Student: The target is a DUF2969 domain-containing protein from Carnobacteriaceae.

Target sequence: MGKRNKQIEVEINETKKNTADYTELELVVRKKVIGKIMQKADGPISVEFKTGKKRTARSIDEGIQLIIEDYNLHDE

Starting nanobody sequence: EVQLVESGGGLVQPGRSLTLSCAASGFTISGHSMGWYRQAPGKQRELVAAIDGKLNYWADSVKGRFTISRDNAKNSIYLQMNSLRPEDTALYYCAALDSSRDRKYWGQGTQVTVSS

A model of the two together, with the target as the first chain:
Amino acid sequence: MGKRNKQIEVEINETKKNTADYTELELVVRKKVIGKIMQKADGPISVEFKTGKKRTARSIDEGIQLIIEDYNLHDE
Amino acid sequence: EVQLVESGGGLVQPGRSLTLSCAASGFTISGHSMGWYRQAPGKQRELVAAIDGKLNYWADSVKGRFTISRDNAKNSIYLQMNSLRPEDTALYYCAALDSSRDRKYWGQGTQVTVSS
Repeated sequence: MGKRNKQIEVEINETKKNTADYTELELVVRKKVIGKIMQKADGPISVEFKTGKKRTARSIDEGIQLIIEDYNLHDE
Repeated sequence: EVQLVESGGGLVQPGRSLTLSCAASGFTISGHSMGWYRQAPGKQRELVAAIDGKLNYWADSVKGRFTISRDNAKNSIYLQMNSLRPEDTALYYCAALDSSRDRKYWGQGTQVTVSS
């Protein structure tokens, strides 16, 4: 009998605020938003954690890892 | 000294499977966000999958085909790649995020070539 310790999928969705010149992504776990990644044009990438705290990231991909790390440290 | 060493790459036919391994030394992976990136010739390096604790992320291009996993006892992460396609051909890198030092560590990569 295999283990029942399932991994939890993080989904990434574009929000309705996306435009040709603005990127906003939500990271979602179990239908709850756990963080956002935002970038205007090719400007700085901003990461907003579930707590509302913000920082910059060097790339969208780094932003994904940052939000995952933050959520895991503060599991509800 | 932090090191990440990838292995398991090779030449495979479309539709086949491969498992990549990444062994870490100089730090404990359980405290870090770990990821697999890939870079095809002439393209930017892209995040393919990430893992931190129970959380997993997959890029849309590999969702349902690739699985990332972690073995803390071996201080290693893995990438199970199923249903491989020619567009999966790339150099695959293991990465560790060290947010406390605002740094990312990289391995040297392992080549995966999917060709008939």

Tutor: The structures, and each verdict on whether binding improves, weakens or holds, are computed rather than measured.

Student: The first candidate combines the nanobody mutations S33→T in CDR1 with I51→V and G53→L in CDR2. What happens?

Tutor: S33 lies against the target's Q65 and hydrogen-bonds to it, while I51 and G53 only graze the target's Q7 and N72, respectively. The candidate scores below the starting design, which remains our reference. No reliable bound arrangement emerges, so contacts cannot explain the drop, and no single mutation can be blamed.

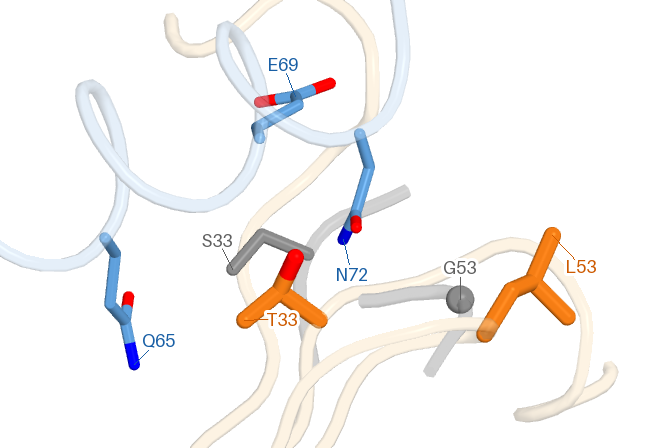
S33→T and G53→L near target Q65, E69 and N72, with old side chains gray, new ones orange and target residues blue. Each close-up shows one of several predicted models, with close polar atoms joined by dashes; the text follows the consensus of the predictions, so the two can differ.

Student: What about D52→S in CDR2?

Tutor: D52 contacts the target's I68 and hydrogen-bonds to its N72, but sits near its negatively charged E69. The mutation is predicted to be beneficial, and this candidate becomes the reference. Serine keeps the I68 contact, and the binder's H32 and S33 gain hydrogen bonds to E69. A smaller, uncharged residue probably relieves both crowding and repulsion beside the target helix.

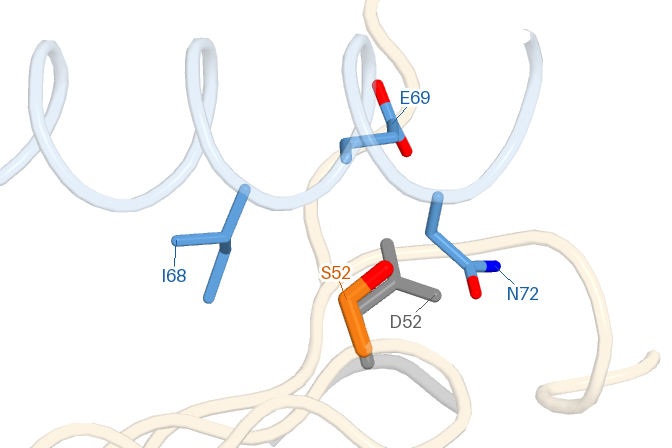
D52→S with target I68, E69 and N72.

Student: With S52 in place, how does G53→D fare?

Tutor: This CDR2 glycine only brushes the target's N72. With aspartate the nanobody is predicted to bind better, so the reference now carries both mutations. D53 rests against N72, the backbones of binder residues 52 and 53 hydrogen-bond to the target's Q7, and the binder's H32 loses its bond to target E69. The gain may come from seating CDR2 more closely against the Q7 loop.

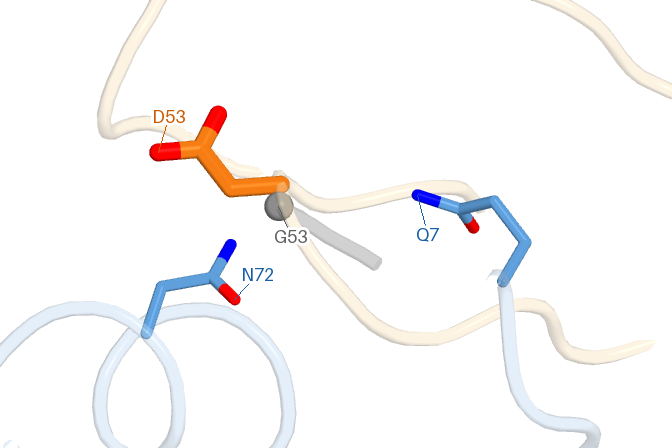
G53→D with target Q7 and N72.

Student: And S33→L in CDR1?

Tutor: In the reference, S33 nestles against the target helix at Q65, I68 and E69, hydrogen-bonding with Q65 and E69. Leucine scores far below it, and the model finds no dependable placement for the nanobody. Leucine lacks the hydroxyl and is probably too bulky for so close an approach.

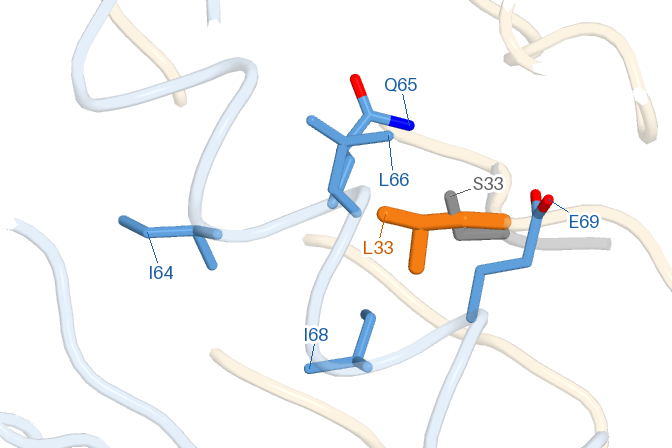
S33→L laid onto the reference's pose, with target I64, Q65, L66, I68 and E69.

Student: What does S52→F do in CDR2?

Tutor: S52 touches the target's I68 and hydrogen-bonds with that residue's backbone, as well as with target Q7 and N72. The mutation is predicted to destabilize the complex greatly. The ring reaches target I68, E69, N72 and L73, but the binder's S33 loses its I68 contact and its bond to E69. The added bulk seems to disturb how CDR1 meets the helix.

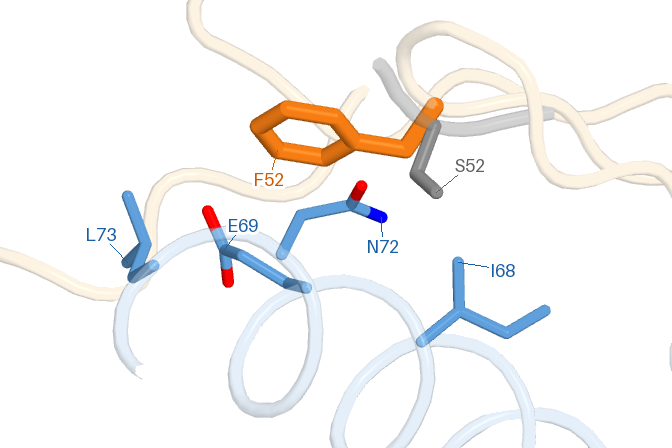
S52→F with target I68, E69, N72 and L73.

Student: Suppose G31→S and G35→N in CDR1 come with A50→E in CDR2.

Tutor: The original residues make only glancing contact with the target: G31 with E69 and L73, G35 with Q65, and A50 with Q65 and I68. This candidate is predicted to bind far worse and yields no trustworthy complex. Larger side chains may crowd the helix, but their separate effects are unknown.

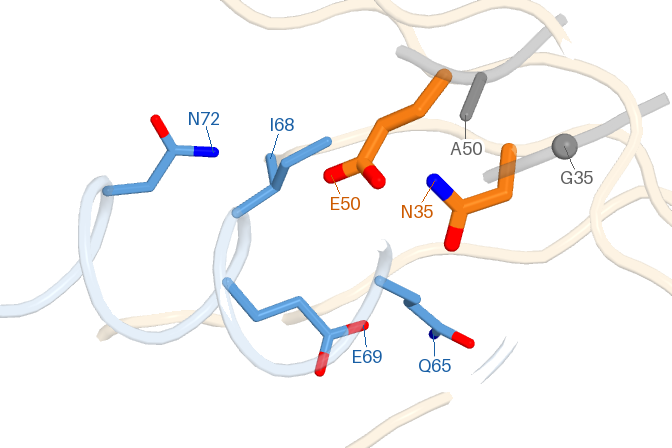
A50→E and G35→N with target Q65, I68, E69 and N72.

Student: How about K104→R in CDR3?

Tutor: K104 hydrogen-bonds to the target's Q65. The mutation is predicted to be neutral, so the reference keeps lysine. Arginine forms a salt bridge with the target's E62 instead, apparently trading one polar contact for another of similar worth.

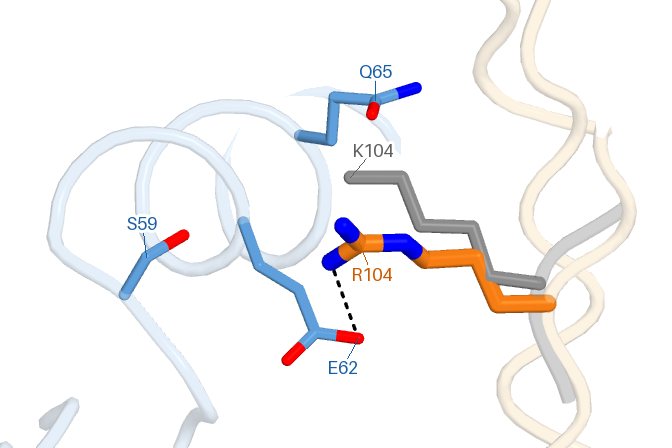
K104→R with target S59, E62 and Q65.

Student: Staying in CDR3, what follows from L97→A?

Tutor: L97 leans on Q65 and L66 of the target helix. Alanine is predicted to be strongly deleterious. It scarcely reaches target Q65 and E69 and no longer meets L66, while the binder's S33 and Y37 lose some helix contacts. A lone methyl group probably leaves too much of this surface uncovered.

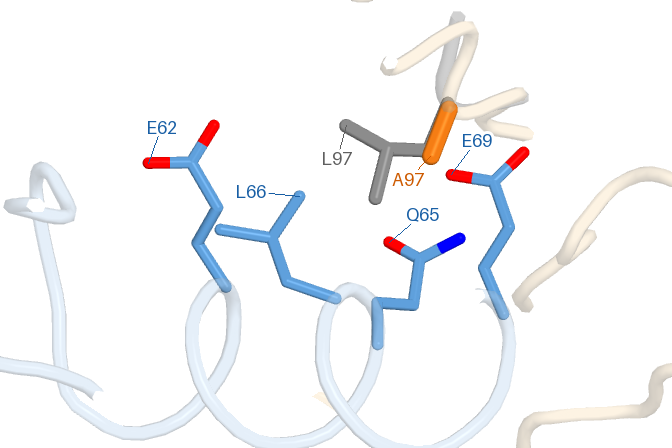
L97→A with target E62, Q65, L66 and E69.

Student: And Y57→F in CDR2?

Tutor: Y57 sits against the target's I12 and I64. The candidate scores about level with the reference, and tyrosine stays. Phenylalanine touches the same isoleucines, suggesting that the ring matters on this hydrophobic patch and the hydroxyl adds little.

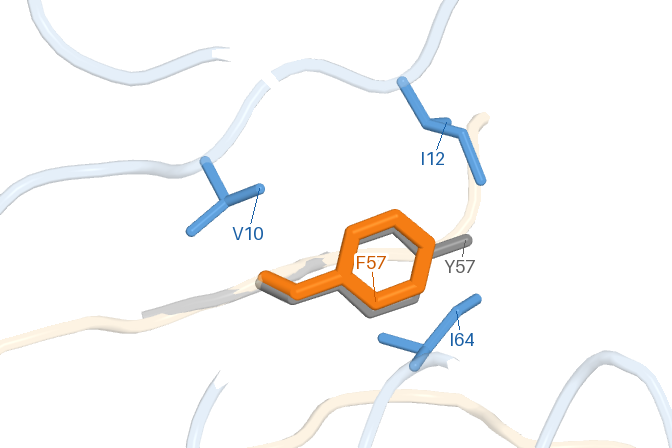
Y57→F with target V10, I12 and I64.

Student: What if CDR2 takes S52→Q, K54→Y and W58→Y together?

Tutor: S52 hydrogen-bonds with target Q7, I68 and N72, and W58 lies against target E9. K54 bonds through its backbone to target I8 and N72 and forms a salt bridge with target E76. The combination is predicted to bind worse. Y58 still meets E9, and Y54 keeps the I8 bond but loses the salt bridge and the N72 bond. Q52 touches target I68, E69 and N72 without the bonds to Q7 and I68. Crowding at 52 or the lost charge at 54 could contribute, but neither is isolated.

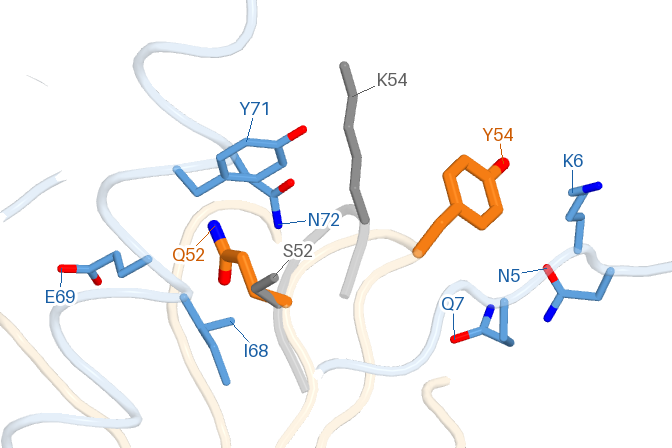
K54→Y and S52→Q with target N5, K6, Q7, I68, E69, Y71 and N72.

Student: How does A95→Y in CDR3 compare?

Tutor: A95 just skims the target's Q65. Tyrosine scores far below the reference. Its ring presses against Q65, while the binder's S33 loses its close fit to target Q65 and I68 and its bond to the Q65 backbone. The new contact likely displaces more useful ones.

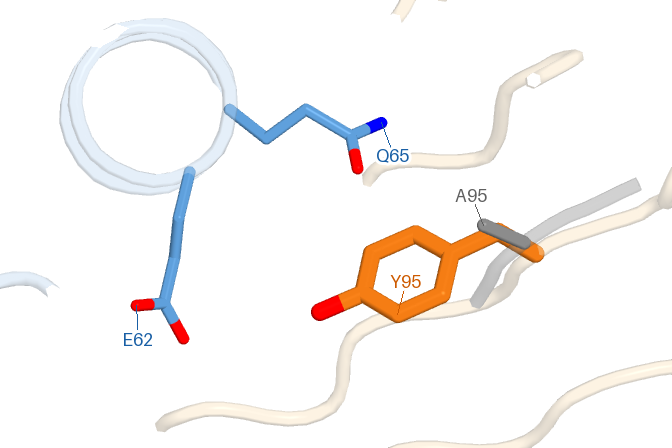
A95→Y with target E62 and Q65.

Student: What is predicted for L97→R?

Tutor: This replaces the CDR3 leucine covering target Q65 and L66, and it is predicted to destabilize the complex. Arginine gains a salt bridge with the target's E69 but leaves L66 and approaches the target's positive R55. The binder's S33 also loses helix contacts. These costs probably outweigh the salt bridge.

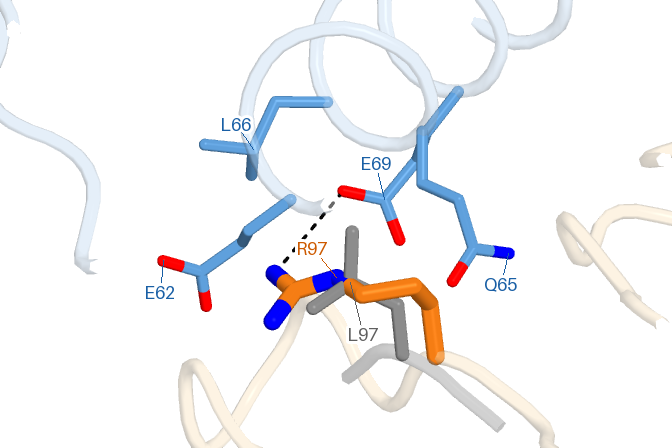
L97→R with target E62, Q65, L66 and E69.

Student: Back in CDR2, what about L55→F?

Tutor: L55 is tucked among the target's I8, V10, V29, I68 and Y71. With phenylalanine the nanobody is predicted to bind much worse. The ring keeps most of those neighbors and reaches target N72 and D75, but both it and the binder's S52 lose I68. It seems too large to sit in this hydrophobic pocket without shifting the loop.

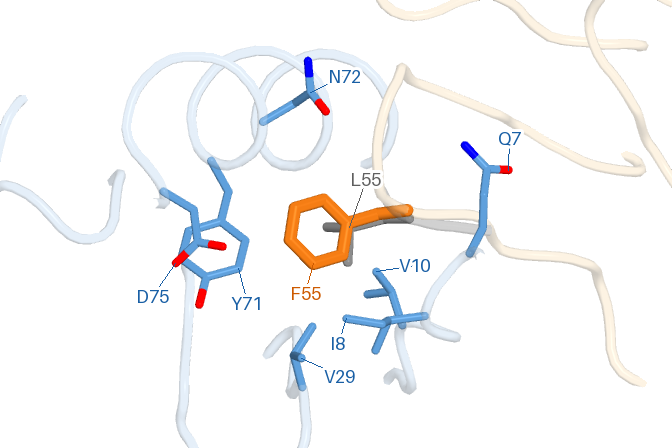
L55→F with target Q7, I8, V10, V29, Y71, N72 and D75.

Student: And L55→I?

Tutor: The leucine in that same pocket gives way to its isomer, and the mutation is predicted to be highly deleterious. Isoleucine retains target V10, V29, I68 and Y71 but loses I8. Branching closer to the backbone may suit the pocket poorly, though so modest a contact change does not fully explain so large a drop.

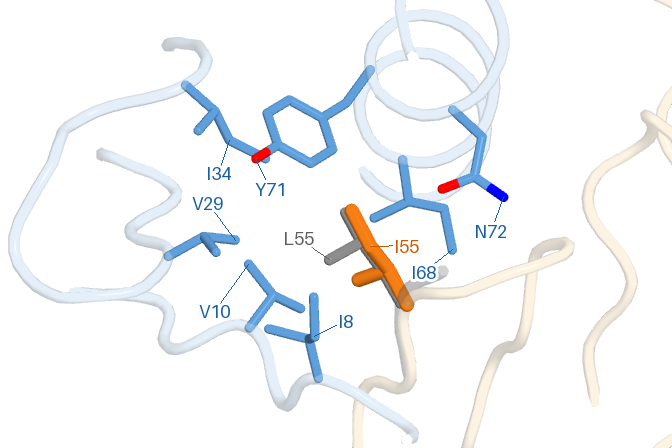
L55→I with target I8, V10, V29, I34, I68, Y71 and N72.

Student: Where does S52→N land?

Tutor: The CDR2 serine, again, bonds with target Q7, I68 and N72. Asparagine scores below it. N52 preserves the bond to the I68 backbone and touches N72, but the Q7 and N72 hydrogen bonds go, and the binder's S33 loses contact with I68. As with the other residues tried here, the likely trouble is being larger than serine.

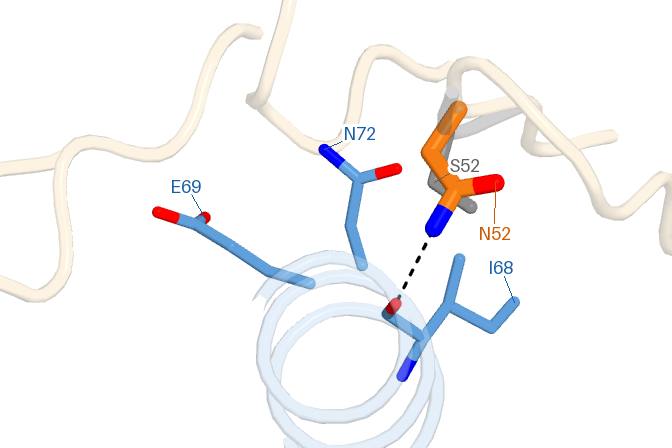
S52→N with target I68, E69 and N72.

Student: What does L97→E do in CDR3?

Tutor: Leucine offers a nonpolar surface to target Q65 and L66. Glutamate is predicted to be deleterious. It touches target L66 and E69 but leaves Q65 and brings a negative charge near the target's E62. Taken with alanine and arginine, this suggests a preference for an uncharged side chain with some bulk.

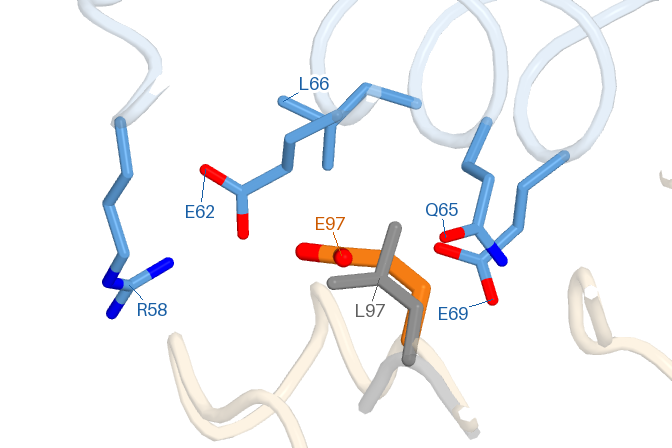
L97→E with target R58, E62, Q65, L66 and E69.

Student: What about N56→F in CDR2, together with L97→V and K104→T in CDR3?

Tutor: N56 touches target Q7 and pairs its backbone with those of target I8 and V10. L97 meets target Q65 and L66, and K104 hydrogen-bonds to Q65. Together the mutations are predicted to stabilize the complex, and all three enter the reference. F56 keeps the backbone pairing and spreads across target N5, Q7, I8 and E9. V97 retains Q65, T104 hydrogen-bonds to target E62, and the binder's W58 gains a hydrogen bond to E9. Broader coverage of the target loop may help, but the credit cannot be assigned to one mutation.

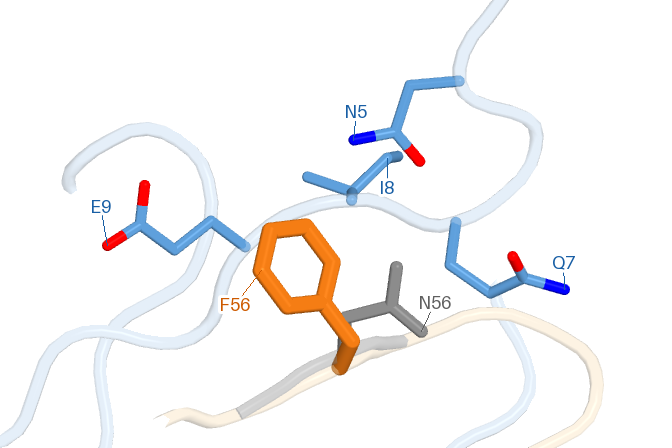
N56→F with target N5, Q7, I8 and E9.

Student: Which candidate is best overall?

Tutor: That last one, carrying D52→S, G53→D, N56→F, L97→V and K104→T. It scores far above the starting design, and its interface is modelled with confidence.

Final sequence: EVQLVESGGGLVQPGRSLTLSCAASGFTISGHSMGWYRQAPGKQRELVAAISDKLFYWADSVKGRFTISRDNAKNSIYLQMNSLRPEDTALYYCAAVDSSRDRTYWGQGTQVTVSS

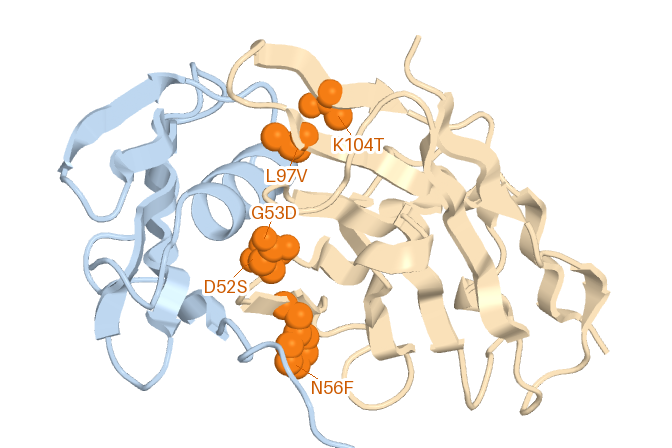
The final complex, with the target pale blue, the binder pale orange and side chains that differ from the start as orange spheres.

Student: So what does this target want from a binder?

Tutor: The predictions favor a binder that holds both the target loop around I8 and the helix around Q65. On the loop side, binder positions 54 and 56 pair with the target backbone. Position 55 favors leucine in the hydrophobic pocket, and 57 accepts tyrosine or phenylalanine. Aspartate is favored over glycine at 53, while phenylalanine at 56 has support only in combination.

Along the helix, the predictions favor small, hydrogen-bonding serines at binder positions 33 and 52, a small residue at 95 and a medium nonpolar one at 97. Position 104 appears to tolerate different polar side chains. The final model also places the binder's Y37 and L47 against the helix and has salt bridges from binder K63 to target E9 and from binder D102 to target R55 and R58, though no candidate tests these.

The predictions argue against added bulk at 33, 52 or 95, a different shape at 55, and either a charge or a cut back to alanine at 97. A new contact seldom seems to pay when it unsettles the close fit against the helix.